# A nanobody against Rubrobacter xylanophilus acylphosphatase

The nanobody covered a surface of Rubrobacter xylanophilus acylphosphatase where a loop runs into a helix, with a second loop alongside. This patch offered exposed backbone and aromatic rings, bordered by charged side chains. Every structure here was computed, and each binding outcome was inferred from those models without measurement.

Target: MCCRRVFRLSHRKEGMESARQTKRVRVYVSGRVQGVFFRDSTRERAERLGVSGWVRNLPDGRVEAVFEGEAGAVDELVRWCHEGPPHARVEGVEVEEEPASGGARGFEVR

Starting binder: DVQLVESGGGLVQAGGSLRLSCAASGFTVSDYYMYWGRQAPGKGREWVSGIEPDGGLKAYAKSVKGRFTISRDNAKNTLYLQMNNLKPEDTALYYCARFDFEISGPSYWGQGTQVTVSS

Predicted starting complex, target first:
């Protein structure tokens, strides 16, 4: 009966890279994504996840957002963008990683 | 008490027009994402059109875009759906609904108004 130390070392190594980094991404969402409450739905989820940034409608019909925060929370919000609120029809999500600013606070609908 | 009351349905020939109304009480329509849905006999509910709070951005299902127009009259606290060039496949019970973020869905909706389009 041996296994206690092995579990701790494995989890620590894998968790360190994911948990220690603040992540910032810029996201472009395409499809039927405007007029379906996408921006306010994004803010609500960001606030629940503790993710900072902003979201806006673009003139070309896309939604643009910046998410900054704990990497797991940012990844979860990006995953949600592939689905969107109930009446959205998301056709694509483009994600660009950016250097973390360290200064983002709160989440804004622009 | 929150209430939504739909009206304006009826029987109409294909190619015709109807205007549906949704009179709201107990809340201010322009503060919420409001939408029209429909349910054809034996089918699931289908989202038709929505209108965002303040600013009034609108969206439409592909099947109705260009034919239907959502609007609201804030003075009357009423949501509208203007339906033009109606087709037999538009036959359904039409209802309006108020979206609620806490449940990620409608928190209130009316009993609906029947629209029947004859060929």
């Amino acid at each position: 009966m041996c296994c206690r130390r092995v579990f701790r070392l494995s989890h620590r190594k894998e968790g360190m890279e994911s948990a220690r980094q603040t992540k910032r991404v810029r996201v472009y969402v395409s499809g039927r994504v405007q007029g379906v409450f996408f921006r306010d739905s994004t803010r609500e989820r960001a606030e629940r996840l503790g993710v900072s940034g902003w979201v806006r409608n673009l003139p070309d019909g896309r939604v643009e957002a910046v998410f900054e925060g704990e990497a797991g929370a940012v990844d979860e919000l990006v995953r949600w963008c592939h689905e969107g609120p109930p009446h959205a029809r998301v056709e694509g999500v483009e994600v660009e990683e950016e250097p973390a600013s360290g200064g983002a606070r709160g989440f804004e609908v622009r | 008490d929150v209430q939504l009351v739909e009206s304006g349905g009826g029987l109409v020939q294909a190619g015709g027009s109807l205007r549906l109304s949704c009179a709201a009480s107990g809340f201010t329509v322009s503060d919420y994402y409001m939408y029209w849905g429909r349910q054809a006999p034996g089918k699931g509910r289908e989202w038709v059109s929505g209108i965002e709070p303040d600013g009034g951005l609108k969206a439409y299902a592909k099947s109705v875009k260009g034919r239907f127009t959502i609007s609201r009259d804030n003075a009357k606290n009423t949501l509208y759906l203007q339906m033009n060039n109606l087709k037999p496949e538009d036959t359904a019970l039409y209802y309006c609904a108020r979206f609620d973020f806490e449940i990620s869905g409608p928190s209130y909706w009316g009993q609906g108004t029947q629209v029947t389009v004859s060929s």

Numbering is sequential along each chain and follows no antibody scheme. At the start, binder Glu52 in CDR2 hydrogen-bonded to the backbone of target Gly35, Val36 and Phe37 and formed a salt bridge with Arg39. Binder Tyr33, Pro53, Phe99 and Phe101 gathered around target Phe37, while binder Tyr33, Tyr35 and framework Trp47 met target His87. Each mutant was built from and compared with the incumbent, the best design up to that point.

## 1. Glu52→Trp/Lys58→Leu

Glu52→Trp/Lys58→Leu greatly reduced predicted binding, leaving no reliable pose. In CDR2, Lys58 had only grazed target Gly35, so the likelier cause was replacing Glu52 with a bulky ring unable to reproduce its polar bonds.

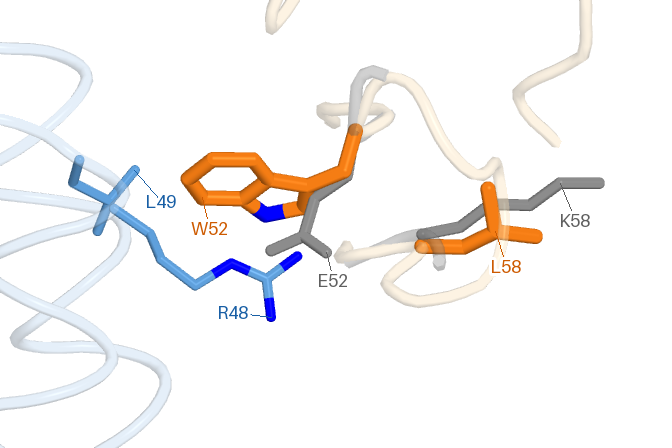
Glu52→Trp/Lys58→Leu near target Arg48 and Leu49, with the incumbent overlaid on the new pose, old side chains gray, new ones orange and target residues blue. Each close-up shows one of several predicted models, with close polar atoms joined by dashes; the text counts only contacts that most of the models share.

## 2. Gly50→His/Phe101→Lys

Gly50→His/Phe101→Lys made binding far less likely, by the model, and the placement became uncertain. Gly50 in CDR2 had brushed target Gly35, and Phe101 in CDR3 had covered target Phe37, Asp40, Ser41 and Glu44. Either crowding by histidine or loss of the phenyl ring could have been responsible.

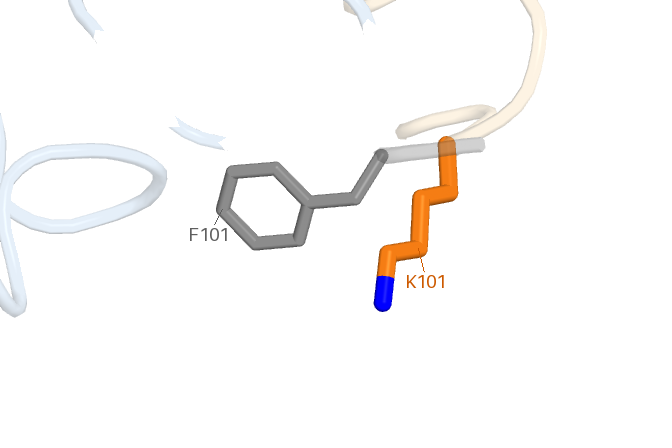
Phe101→Lys, with the incumbent overlaid on the new pose and no target residue in range.

## 3. Lys58→His

Lys58→His left predicted binding essentially unchanged and was not kept. Histidine only skimmed target Gln34 and Gly35, as expected at an interface edge. Binder Ala59 and the Tyr60 backbone gained contact with target Arg32, while binder Phe101 lost target Ser41.

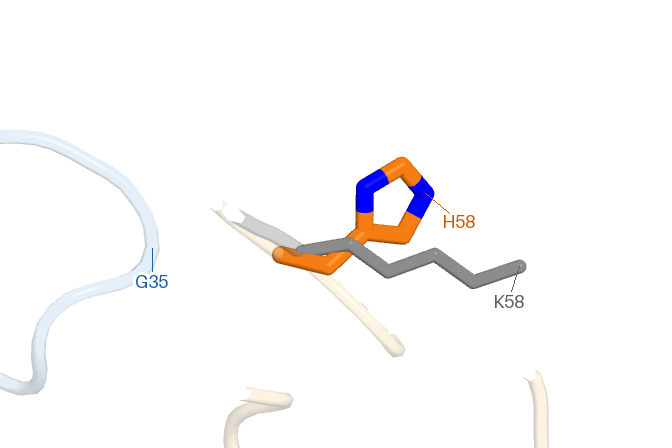
Lys58→His beside target Gly35.

## 4. Phe101→Tyr

Predicted binding fell sharply with Phe101→Tyr, and no dependable pose emerged. The added hydroxyl may not have fitted where phenylalanine had lain against target Phe37 and the helix.

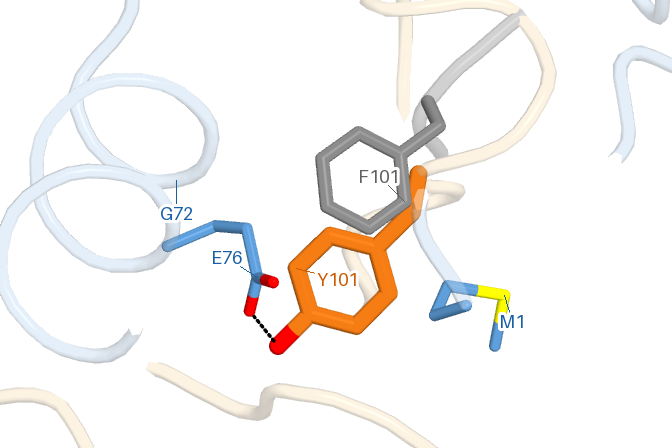
Phe101→Tyr near target Met1, Gly72 and Glu76, with the incumbent overlaid on the new pose.

## 5. Phe101→Ser/Glu102→Val

Phe101→Ser/Glu102→Val improved predicted binding, and this mutant became the incumbent. Ser101 traded ring packing for a hydrogen bond to target Glu44. Whereas Glu102 had lacked a steady partner, Val102 nestled against target Ser41, Trp80 and Pro85, and its backbone bonded to Glu44. Binder Ile103 also reached target Arg48. A small polar residue followed by a nonpolar one plausibly suited this mixed surface.

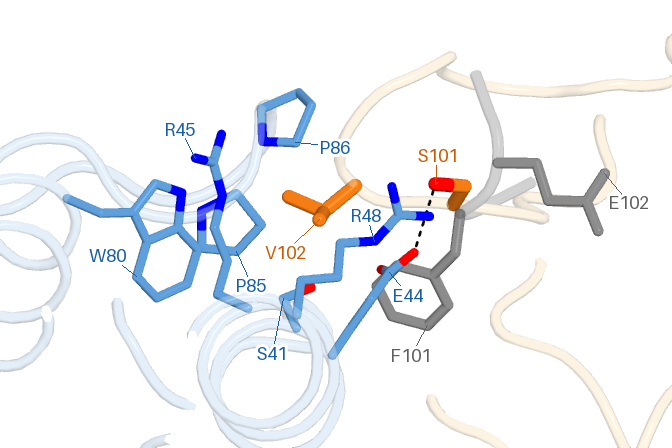
Phe101→Ser/Glu102→Val among target Ser41, Glu44, Arg48, Trp80 and Pro85.

## 6. Pro53→Ala/Gly55→Ser/Leu57→Ser/Val102→Glu

The model rated Pro53→Ala/Gly55→Ser/Leu57→Ser/Val102→Glu much less likely to bind and could not place it securely. In CDR2, Pro53 had rested on target Phe37 and Leu57 on target Gln34 and Gly35, while Gly55 had no stable contact. Glutamate also put a charge where Val102 had packed. Lost nonpolar contact was a possible cause, but no change was isolated.

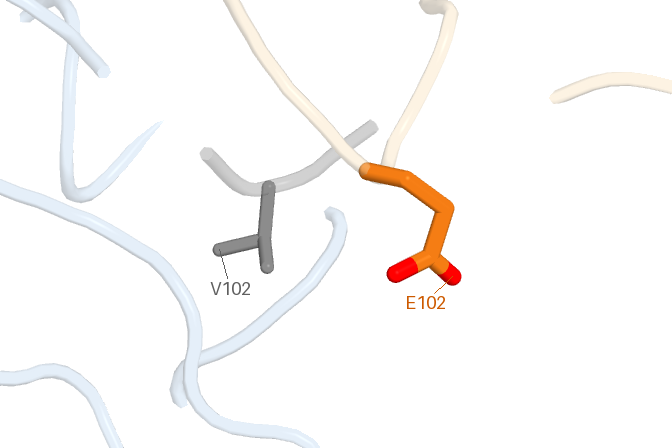
Val102→Glu, with the incumbent overlaid on the new pose and no target residue nearby.

## 7. Tyr33→Ser

Tyr33→Ser severely reduced predicted binding and left the pose unresolved. This CDR1 tyrosine had lain against target Val36, Phe37 and His87 and hydrogen-bonded to the histidine. Serine kept a hydroxyl but presumably lacked the reach and surface to bridge both loops.

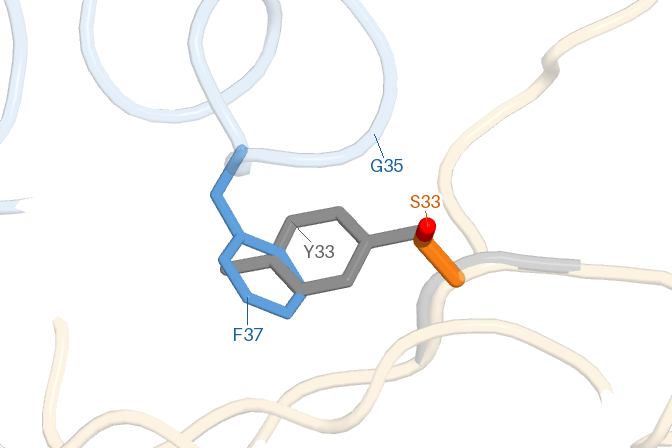
Tyr33→Ser near target Gly35 and Phe37, with the incumbent overlaid on the new pose.

## 8. Lys58→Thr

Lys58→Thr slightly improved predicted binding and was carried forward. Both side chains merely brushed target Gln34 and Gly35, so the contacts did not explain the gain.

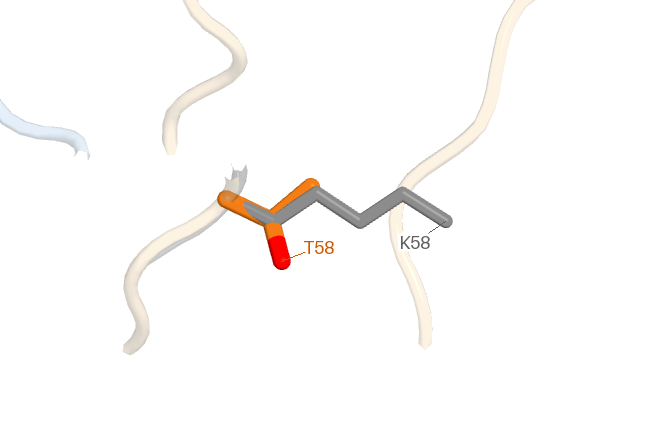
Lys58→Thr, with no target residue close enough to draw.

## 9. Ser101→Phe

With Ser101→Phe, predicted binding was reduced. The ring again covered target Phe37, Asp40, Ser41 and Glu44, but the serine's hydrogen bond disappeared. Binder Val102 lost target Ser41, Pro85 and its backbone bond to Glu44, and binder Asp54 approached the like-charged target Asp40. Here the ring apparently cost its neighbours more than it contributed.

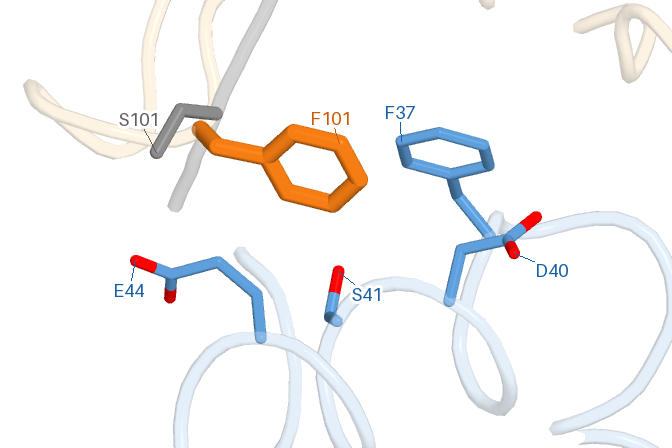
Ser101→Phe against target Phe37, Asp40, Ser41 and Glu44.

## 10. Gly55→Ser/Ser101→Phe

Gly55→Ser/Ser101→Phe was about as likely to bind as the incumbent, by the model, and was not adopted. Ser55 lightly touched target Arg39, and Phe101 leaned only on target Glu44. Binder Val102 suffered the same losses as in mutant 9, but the close approach of the aspartates did not recur. Ser55 thus seemed to offset the ring's cost.

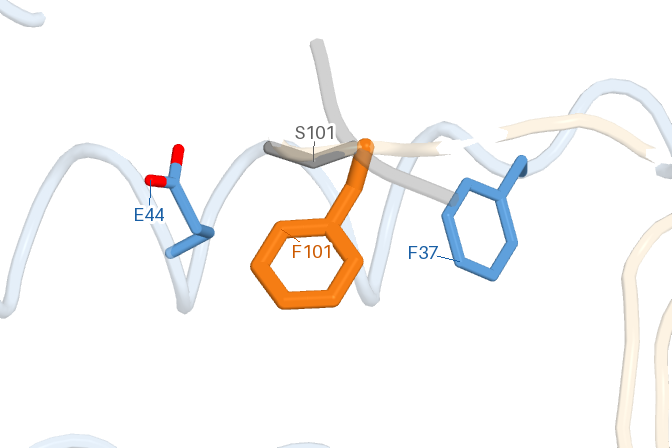
Ser101→Phe beside target Phe37 and Glu44.

## 11. Leu57→Ser/Ser101→Asp/Val102→Pro/Ile103→Pro

Predicted binding held roughly steady with Leu57→Ser/Ser101→Asp/Val102→Pro/Ile103→Pro, so the incumbent stayed. Asp101 brought a like charge near target Glu44, and the prolines gave up most of the helix packing at their positions. Gains elsewhere may have compensated: Ser57 hydrogen-bonded to the backbone of target Gly35, and binder Ala59 met target Arg32.

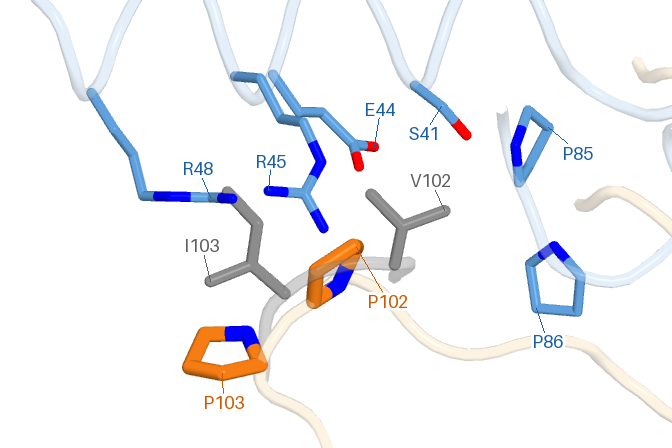
Val102→Pro/Ile103→Pro with target Ser41, Glu44, Arg48 and Pro85.

## 12. Ser104→Gly

Ser104→Gly caused a large drop in predicted binding, with no trustworthy pose. This CDR3 serine had made no lasting contact with the target, so the interface offered no explanation. Glycine may have altered the loop's preferred shape in this particular sequence.

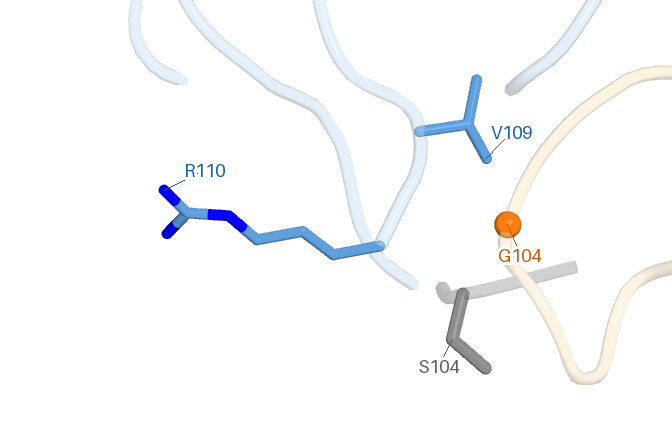
Ser104→Gly near target Val109 and Arg110, with the incumbent overlaid on the new pose.

## 13. Tyr33→Met/Tyr35→Gln

By the model, Tyr33→Met/Tyr35→Gln was far less likely to bind, and its position was uncertain. Both CDR1 rings had pressed against target His87. Flexible side chains probably could not replace their flat surfaces or the Tyr33 hydrogen bond, although the share of Tyr35 was not isolated.

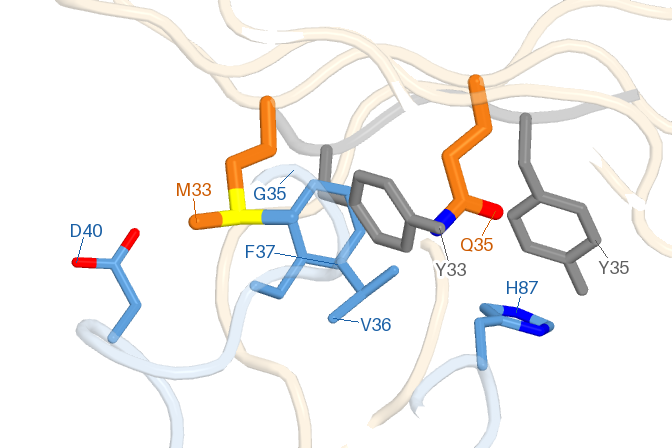
Tyr33→Met/Tyr35→Gln with target Val36, Phe37 and His87.

## 14. Glu52→Met/Ala59→Gln

Glu52→Met/Ala59→Gln strongly reduced predicted binding and gave no convincing pose. Methionine lacked the carboxylate that had held the target backbone and Arg39, while glutamine added bulk where Ala59 had met target Gly35. As in mutant 1, losing Glu52 was the likely cause, though it was not the only change.

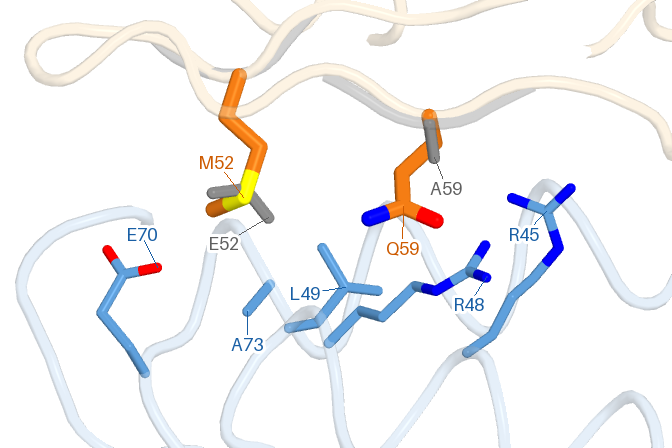
Glu52→Met/Ala59→Gln near target Arg45, Arg48 and Glu70, with the incumbent overlaid on the new pose.

## 15. Phe99→Tyr

Phe99→Tyr made binding less likely, by the model. The CDR3 ring stayed on target Phe37 and Pro86, but its neighbours shifted. Binder Val102 lost target Ser41 and Pro85, and binder Ile103 lost target Glu44. New contacts from Ser101 to target Phe37 and from the Val102 backbone to target Arg48 apparently did not compensate.

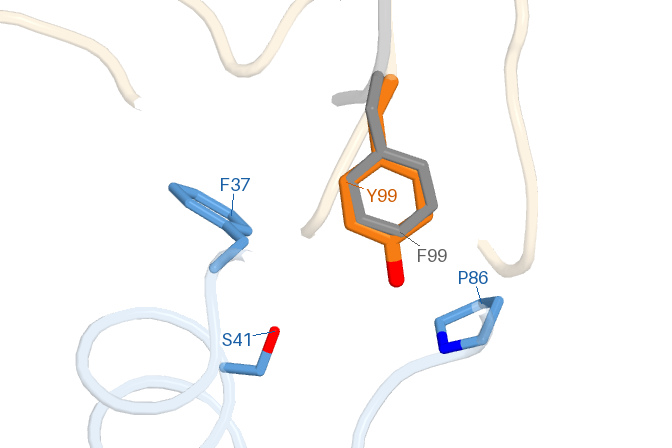
Phe99→Tyr beside target Phe37, Ser41 and Pro86.

## 16. Leu57→Ser/Phe99→Tyr/Ser101→Phe/Ser104→Gly

Leu57→Ser/Phe99→Tyr/Ser101→Phe/Ser104→Gly slightly improved predicted binding and became the incumbent. Ser57 bonded to the backbone of target Gly35, and binder Ala59 gained target Arg32. Tyr99 kept target Phe37 and Pro86, Phe101 rested on target Glu44, and Gly104 grazed target Pro86. Binder Val102 lost the same contacts as in mutant 9.

Each of these CDR3 changes had reduced predicted binding alone, so their effects seemed to depend on context. Ser57 may have compensated, or the loop changes may have accommodated one another.

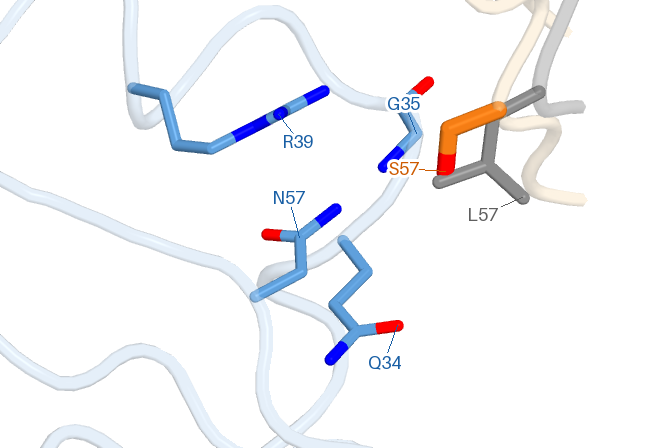
Leu57→Ser with target Gln34, Gly35, Arg39 and Asn57.

## What the target wants from a binder

Mutant 16 ranked highest and was far more likely to bind than the start, by the model. Its interface was confidently predicted, and its net changes were Leu57→Ser/Lys58→Thr/Phe99→Tyr/Glu102→Val/Ser104→Gly.

Final binder: DVQLVESGGGLVQAGGSLRLSCAASGFTVSDYYMYWGRQAPGKGREWVSGIEPDGGSTAYAKSVKGRFTISRDNAKNTLYLQMNNLKPEDTALYYCARYDFVIGGPSYWGQGTQVTVSS

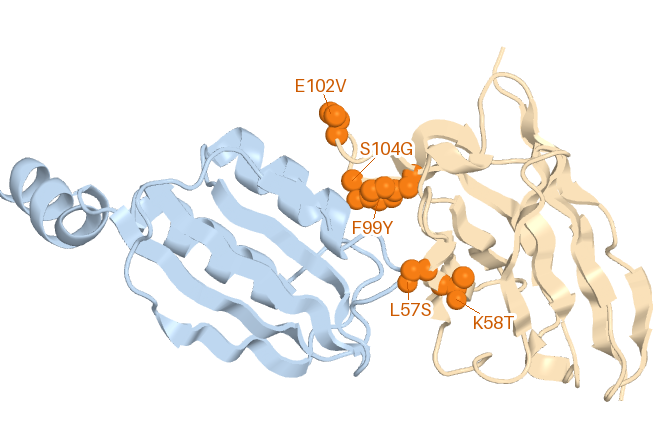
The final complex, with the target pale blue, the binder pale orange and side chains that differ from the start as orange spheres.

The predictions favored keeping the binder's core: a carboxylate at 52 for the target's exposed loop backbone and Arg39, and aromatic rings at 33, 35 and 47 around target His87. Binder Tyr33, Pro53 and an aromatic residue at 99 covered target Phe37. The evidence was most direct for Tyr33, whereas Trp47 was never varied.

Around this core, the best predicted design had a small hydrogen-bonding serine at 57, threonine at 58, compact alanine at 59 and nonpolar valine in place of glutamate at 102. Position 101 could meet target Glu44 with serine or phenylalanine, depending on the other changes.

The predictions disfavored removing the CDR1 rings, putting nonpolar residues at 52 and, in the starting sequence, tyrosine at 101. Tyr99 and Gly104 fared well only in combination, so CDR3 changes were best judged together with their neighbours.